# Editing a minibinder against a Xanthomonadales DNA breaking-rejoining protein

The surface that the binder covered on this Xanthomonadales DNA breaking-rejoining protein was made mostly of loops. One loop offered a lysine, a phenylalanine and a methionine side by side, and another offered a second phenylalanine. The binder was a 67-residue minibinder with three helices. All structures and outcomes here came from computation, and none from experiment.

Target sequence: MAVLLAMAGTASAADPACKTNFKQEGKFMTGRSFTTFDTVPGVNVSTAYKRIYAEGTKSGLRVASSDEKAGVISFEQPNGGVDFTGAKATLPWNVVIEAQGKKDVKITVTKTTPGGFSTSTDFQITSMCAVIDAAR

Starting binder sequence: DFYLDQETVEELISLFKKAAKKLGLPSEEFERFVRLVKKKHEEGKLTADELKEFQFYMRLIKRFVQQ

Here is the predicted structure of the unmutated complex.
Amino acid sequence: MAVLLAMAGTASAADPACKTNFKQEGKFMTGRSFTTFDTVPGVNVSTAYKRIYAEGTKSGLRVASSDEKAGVISFEQPNGGVDFTGAKATLPWNVVIEAQGKKDVKITVTKTTPGGFSTSTDFQITSMCAVIDAAR
Amino acid sequence: DFYLDQETVEELISLFKKAAKKLGLPSEEFERFVRLVKKKHEEGKLTADELKEFQFYMRLIKRFVQQ
Repeated sequence: MAVLLAMAGTASAADPACKTNFKQEGKFMTGRSFTTFDTVPGVNVSTAYKRIYAEGTKSGLRVASSDEKAGVISFEQPNGGVDFTGAKATLPWNVVIEAQGKKDVKITVTKTTPGGFSTSTDFQITSMCAVIDAAR
Repeated sequence: DFYLDQETVEELISLFKKAAKKLGLPSEEFERFVRLVKKKHEEGKLTADELKEFQFYMRLIKRFVQQ
């Protein structure tokens, strides 16, 4: 009988939901997708949209397209990644803001990198969470 | 700056192994590639000659993946 020994870790500070929800898919050489989400209480879609739009532009992202009523913002991050030759790329971000219940919104952030482009997982988490946090 | 994390190193080694097998490359080329990617990951830098060699192998992998 194979016994799966789960090592009980020491207690640590709880991570924010946007960090624990973070997911990376794909492969380095063919392209990767990074996604996270969180629920932001006490805001509607329009308010979250305005706050995220402002935070994105303040942080240097360019708005490629948006629709406030649909709760969608597409950003472009200039010089967001580098490949093995030193070439840089503009990285797309997609933000979807959905009403959740009566008073809350769910915010989903997706970002992609082309094949061969490096990036830091910690930086992806931190930067994507900052966009969600702007809605709070 | 371009860098390689451990997951990417493992992916590149696996891809190069497949490419080298298909192309009939000698094991010496595979061992050299493994040393270069590990050095880049662990030290963050390659010499100018090492970088040219690394980029050559990376272009080979890129073409193999895009077939």

At the start, the binder's first helix lay against target Lys27, Phe28 and Met29, and its third helix against Met29 and Phe84. Binder Phe2, in the N-terminal loop, reached both phenylalanines, along with target Val82, Asp83 and Ser118. Each step made an edit to the working design, meaning the best design so far, and was compared with it.

Step 1. Aspartate in place of Gln55, in the binder's third helix, left predicted binding essentially unchanged. The glutamine had rested against target Phe84 and hydrogen-bonded to its backbone, while the shorter aspartate only grazed Phe84 and Thr85. That hydrogen bond therefore appeared dispensable. With nothing gained, the working design kept Gln55.

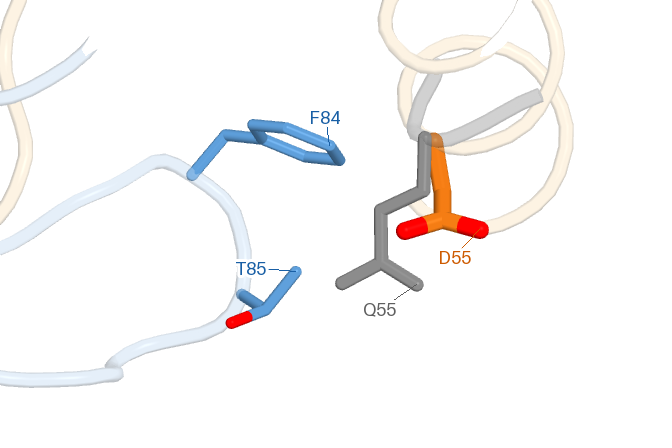
Aspartate in place of binder Gln55 near target Phe84 and Thr85, with the old side chain in gray, the new one in orange and target residues in blue. Only one of the repeated predictions is pictured each time, with dashes for its possible hydrogen bonds; the discussion ignores those that don't recur across predictions.

Step 2. Isoleucine in place of Thr8, in the first helix, brought a predicted gain. Both residues lay against target Phe28, but isoleucine has no hydroxyl and offers more hydrocarbon, which probably suited the aromatic ring better. Elsewhere, binder Val65 picked up target Met29, and binder Phe2 lost touch with Ser118. Ile8 joined the working design.

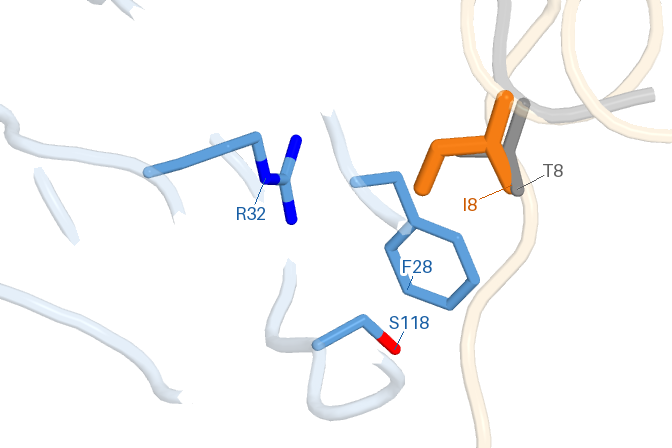
Isoleucine in place of binder Thr8, with target Phe28, Arg32 and Ser118.

Step 3. Serine in place of Glu11, also in the first helix, caused a large predicted loss. The glutamate had leaned on target Lys27 and Phe28 and accepted hydrogen bonds from the backbone of Phe28 and Met29. With serine, the binder could not be placed reliably on the target, perhaps because so short a side chain could not reach that backbone. Glu11 stayed.

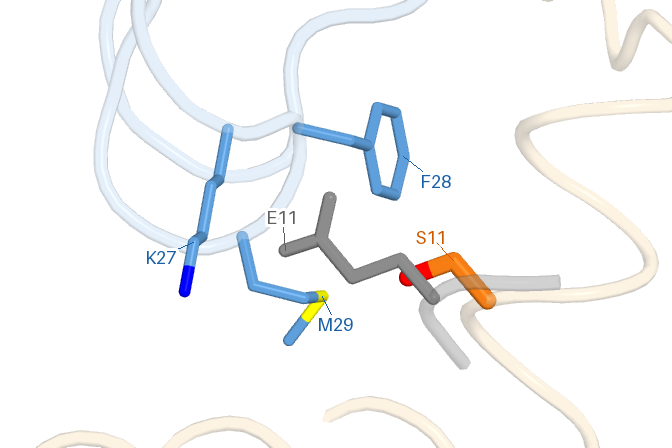
Serine in place of binder Glu11, with target Lys27, Phe28 and Met29.

Step 4. With lysine in place of Gln55, in the third helix, predicted binding was about the same. Lysine preserved the packing against target Phe84 but gave up the backbone hydrogen bond. Neutral, negative and positive side chains had now fared alike here, suggesting that charge mattered little. The glutamine was retained.

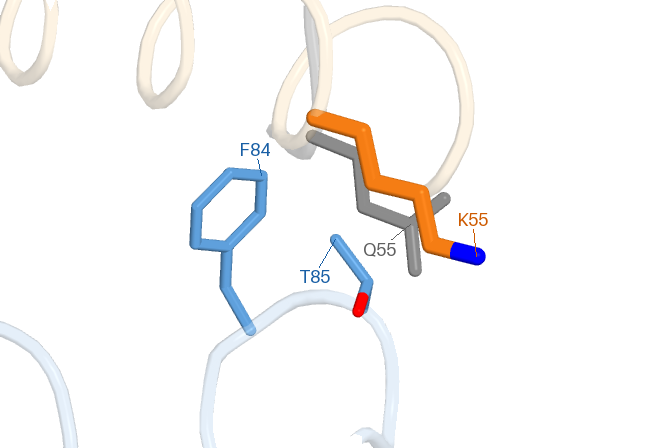
Lysine in place of binder Gln55, with target Phe84 and Thr85.

Step 5. Lysine in place of Ile61, in the third helix, had a strongly negative predicted effect. The isoleucine had nestled against target Met29, and the variant gave no dependable model of the complex. A likely reason was the cost of bringing a charged group, which prefers water, into a hydrophobic contact. The edit was dropped.

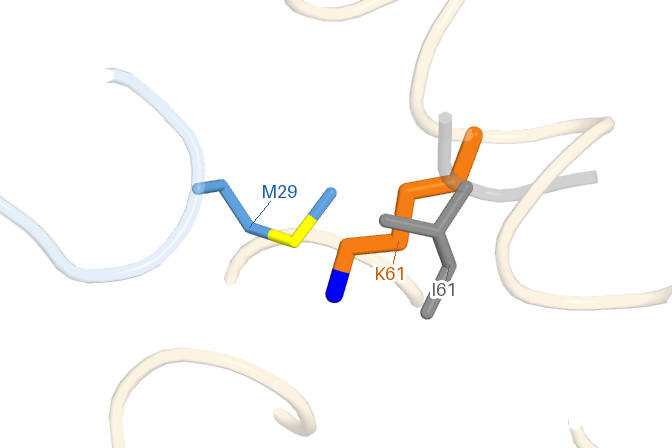
Lysine in place of binder Ile61, with target Met29.

Step 6. Tyrosine in place of Met58, in the third helix, reduced predicted binding. The methionine had lain against target Phe84, whereas tyrosine touched both Phe84 and Met29. Binder Phe54 also reached Phe84, but binder Arg59 lost its contact with that residue and Gln55 lost its hydrogen bond. The rigid ring may have disturbed the fit of the helix, so Met58 remained.

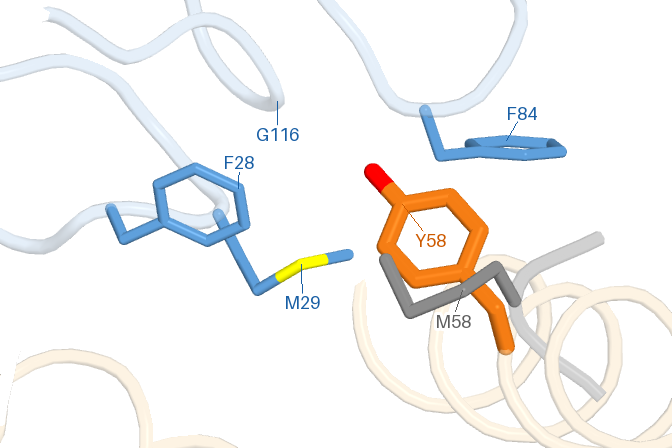
Tyrosine in place of binder Met58, with target Phe28, Met29, Phe84 and Gly116.

Step 7. Valine in place of the same Met58 produced a large predicted loss. Valine also touched target Met29 and Phe84, while binder Lys62 gained a contact with Met29 and Val65 lost one. These shifts did not explain the size of the loss. Since a bulkier and a smaller residue had both done worse, methionine's flexible, unbranched shape probably fitted best, and it was kept.

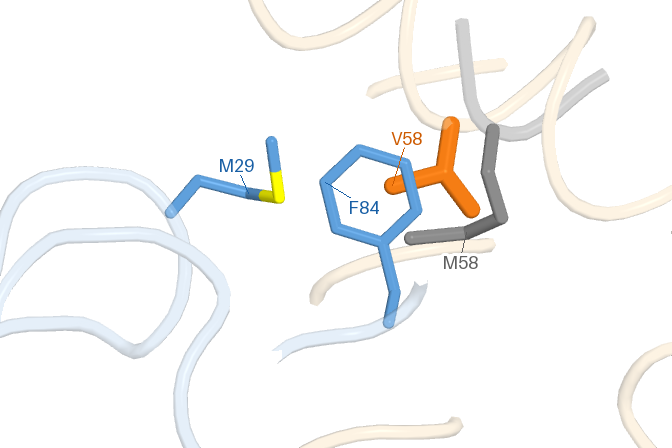
Valine in place of binder Met58, with target Met29 and Phe84.

Step 8. Tryptophan in place of Ile8, in the first helix, sharply reduced predicted binding. Isoleucine had sat against target Phe28, but with tryptophan the binder's position became uncertain. Taken with step 2, this suggested that the site welcomed a nonpolar side chain of modest size and lacked room for an indole ring. Ile8 stayed.

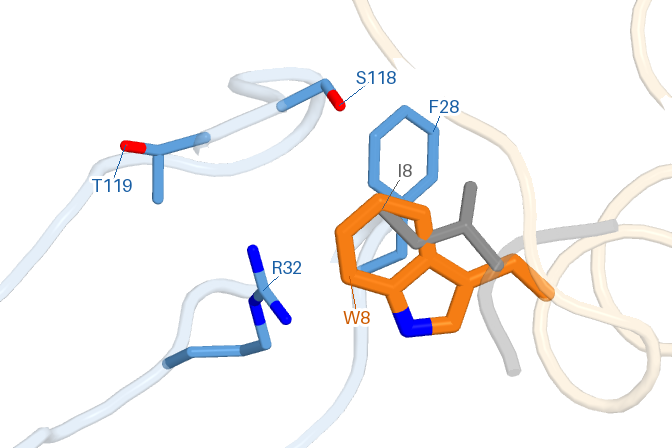
Tryptophan in place of binder Ile8, with target Phe28, Arg32, Ser118 and Thr119.

Step 9. Alanine in place of Val37, in the second helix, improved predicted binding. Neither residue made steady contact with the target, so the contacts offered no explanation. Alanine favors helices more than the beta-branched valine does, and an indirect effect through the binder's own fold was one possibility. Ala37 was carried forward.

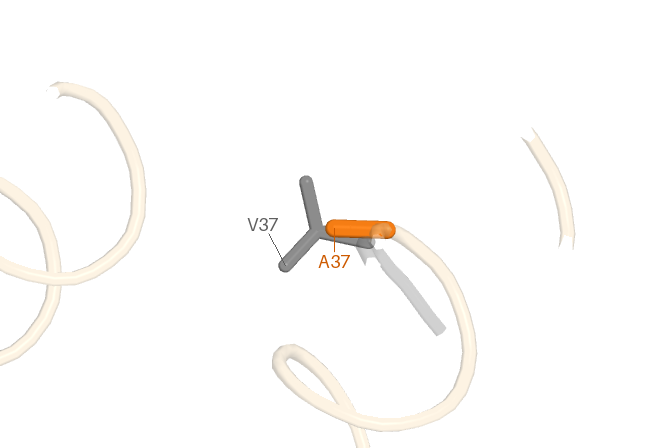
Alanine in place of binder Val37, with no target residue close enough to be drawn.

Step 10. Phenylalanine in place of Leu12, in the first helix, led to a large predicted loss. Leucine had bridged target Phe28 and Met29, and no trustworthy arrangement of the complex emerged without it. Both side chains are hydrophobic, which pointed to the ring's size and flat shape as the problem. The working design kept Leu12.

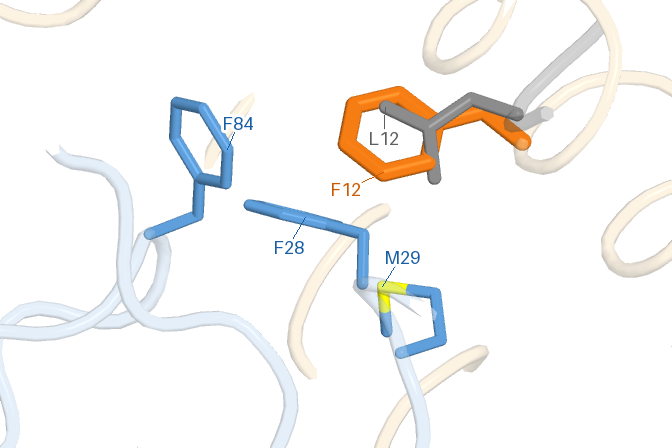
Phenylalanine in place of binder Leu12, with target Phe28, Met29 and Phe84.

Step 11. For arginine in place of Glu11, in the first helix, the predicted effect was strongly negative. The variant could not be positioned with confidence. Arginine is long, but it donates hydrogen bonds where glutamate had accepted them from the backbone of target Phe28 and Met29. Its positive charge may also have sat poorly beside target Lys27. The edit was not kept.

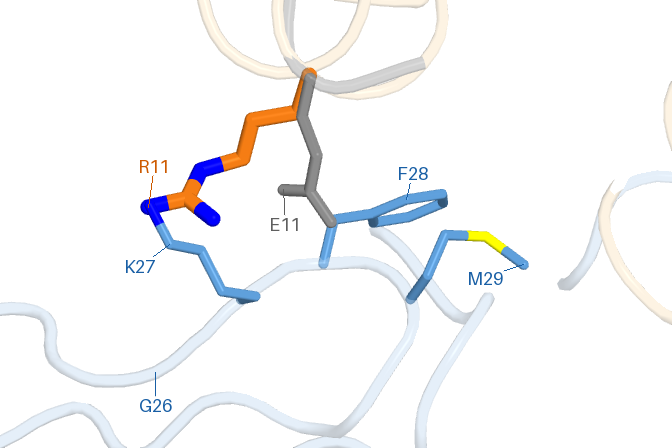
Arginine in place of binder Glu11, laid onto the earlier design's pose, with target Gly26, Lys27, Phe28 and Met29.

Step 12. Isoleucine in place of Glu11 greatly reduced predicted binding. Again the complex had no reliable geometry. Isoleucine might have packed against target Phe28, but its side chain cannot form hydrogen bonds. Serine, arginine and isoleucine all lacked a carboxylate able to reach the target's backbone, which was the simplest reading of their shared outcome. Glu11 remained.

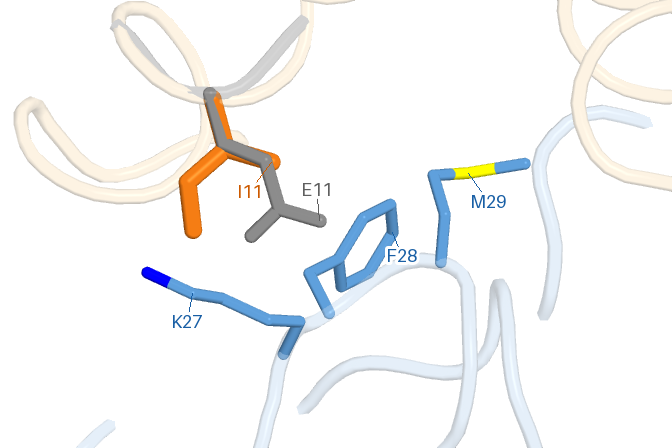
Isoleucine in place of binder Glu11, laid onto the earlier design's pose, with target Lys27, Phe28 and Met29.

Step 13. Arginine in place of Lys62, in the third helix, gave a predicted gain. In the working design, the lysine had only brushed target Met29 and Phe84, whereas arginine settled against Phe84. The charge was the same, so fuller contact with that phenylalanine was a plausible cause. Arg62 entered the working design.

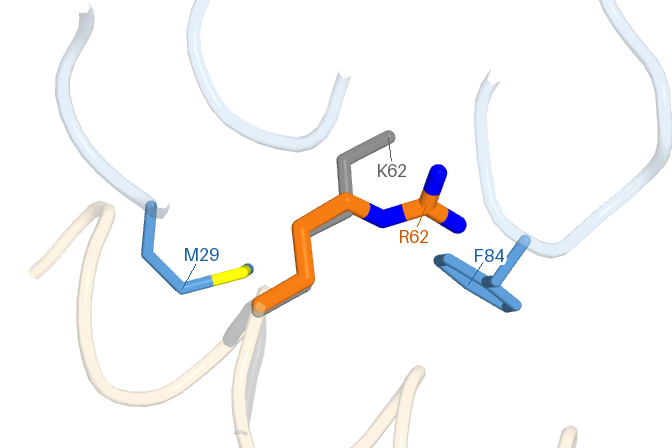
Arginine in place of binder Lys62, with target Met29 and Phe84.

Step 14. Arginine in place of Lys38, in the second helix, made no appreciable difference to predicted binding. Neither side chain engaged the target consistently, and the edit conserved the positive charge, so little had changed at the interface. Lys38 was retained.

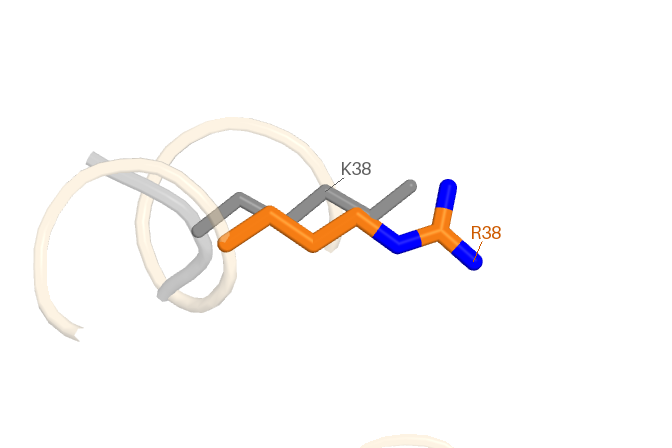
Arginine in place of binder Lys38, with no target residue close enough to be drawn.

Step 15. Predicted binding was about the same with valine in place of Ile13, in the first helix. Although next in sequence to binder Leu12, this position had no lasting contact with the target before or after. Removing one methylene group there seemed harmless, and Ile13 stayed.

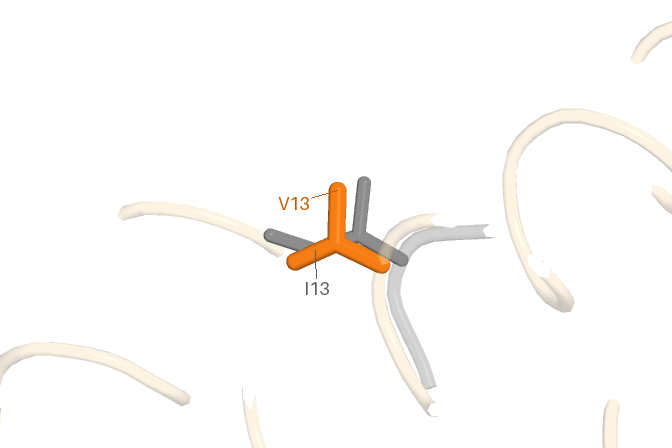
Valine in place of binder Ile13, with no target residue close enough to be drawn.

Step 16. Asparagine in place of Phe2, in the N-terminal loop, resulted in a large predicted loss. The phenylalanine had spanned target Phe28, Val82, Asp83 and Phe84, linking the two parts of the site. With asparagine, no convincing bound position was found, probably because a small polar amide could not replace that broad hydrophobic surface. Phe2 was kept.

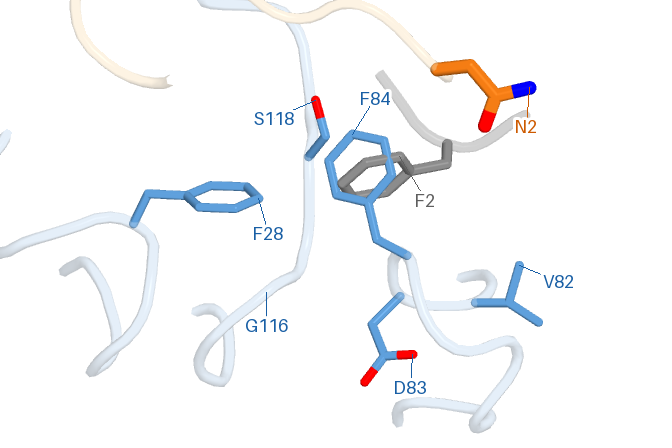
Asparagine in place of binder Phe2, with target Phe28, Val82, Asp83, Phe84, Gly116 and Ser118.

Step 17. Phenylalanine in place of Leu15, in the first helix, had a large negative predicted effect. Like leucine, it touched target Met29, and binder Met58 now did too. However, binder Val65 came away from Met29, and Gln55 no longer packed against target Phe84. The larger ring may have crowded Met29 and displaced the third helix. Leu15 remained.

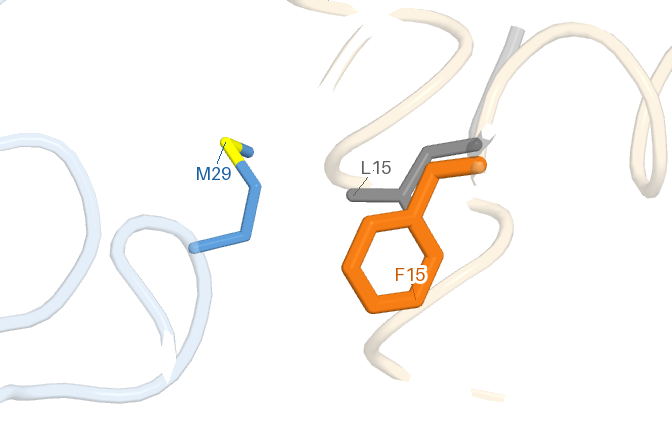
Phenylalanine in place of binder Leu15, with target Met29.

Step 18. Alanine in place of Lys45, in the loop between the second and third helices, was neutral for predicted binding. Neither residue had a persistent partner on the target, and this positive charge apparently contributed little. The working design kept Lys45.

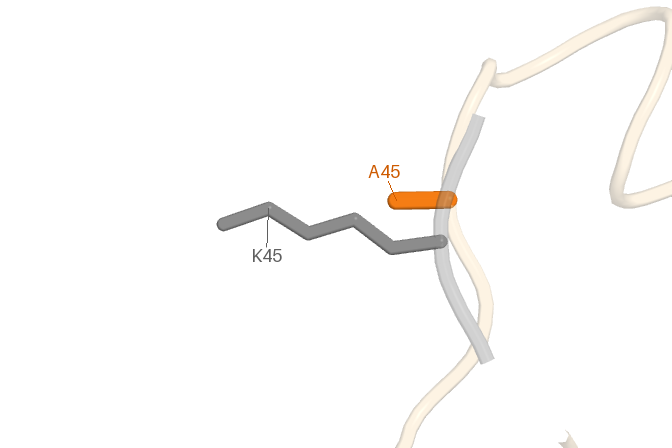
Alanine in place of binder Lys45, with no target residue close enough to be drawn.

Step 19. Glutamate in place of Arg62, in the third helix, left predicted binding roughly unchanged. Glutamate lay against target Phe84 just as arginine had. Because reversing the charge mattered so little, the gain in step 13 more likely came from packing than from attraction between a cation and the ring. Arg62 was retained.

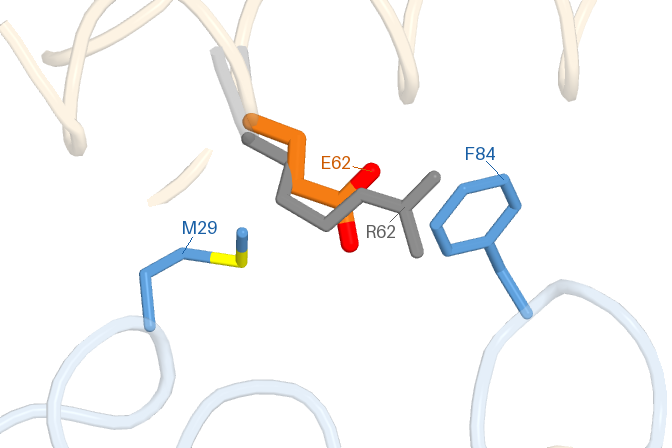
Glutamate in place of binder Arg62, with target Met29 and Phe84.

The best design overall was the one reached in step 13, carrying Ile8, Ala37 and Arg62. Its predicted binding was greatly improved over the start, and its interface was modelled with confidence. Binder Tyr3, though never edited, now made a backbone hydrogen bond to target Ser118 and lay against Thr119 and Ser120. Those contacts could not be traced to any one edit.

Final binder sequence: DFYLDQEIVEELISLFKKAAKKLGLPSEEFERFVRLAKKKHEEGKLTADELKEFQFYMRLIRRFVQQ

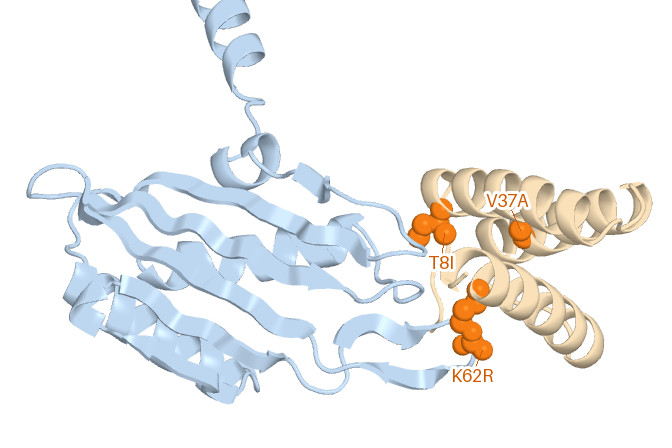
The whole final complex, with the target in pale blue, the binder in pale orange and the side chains that differ from the start as orange spheres.

Taken together, the predictions favored a binder that fitted closely around target Phe28, Met29 and Phe84. On the binder, that meant an aromatic Phe2 between the phenylalanines, medium-sized aliphatic side chains at positions 8, 12, 15 and 61 against Phe28 and Met29, and a flexible Met58 against Phe84. The key polar residue was Glu11, whose carboxylate met the backbone of the target's Phe28 and Met29. Position 62 did best with a side chain that packed against Phe84, whichever its charge, and position 55 tolerated each polar residue tried. Away from the interface, alanine was favored at position 37, while the edits at 13, 38 and 45 mattered little.

The predictions argued against aromatic rings at binder positions 8, 12, 15 and 58, a short branched residue at 58, a small polar residue at 2, a lysine at 61, and giving up the glutamate at 11. On this hydrophobic surface, they favored well-matched shape over added bulk.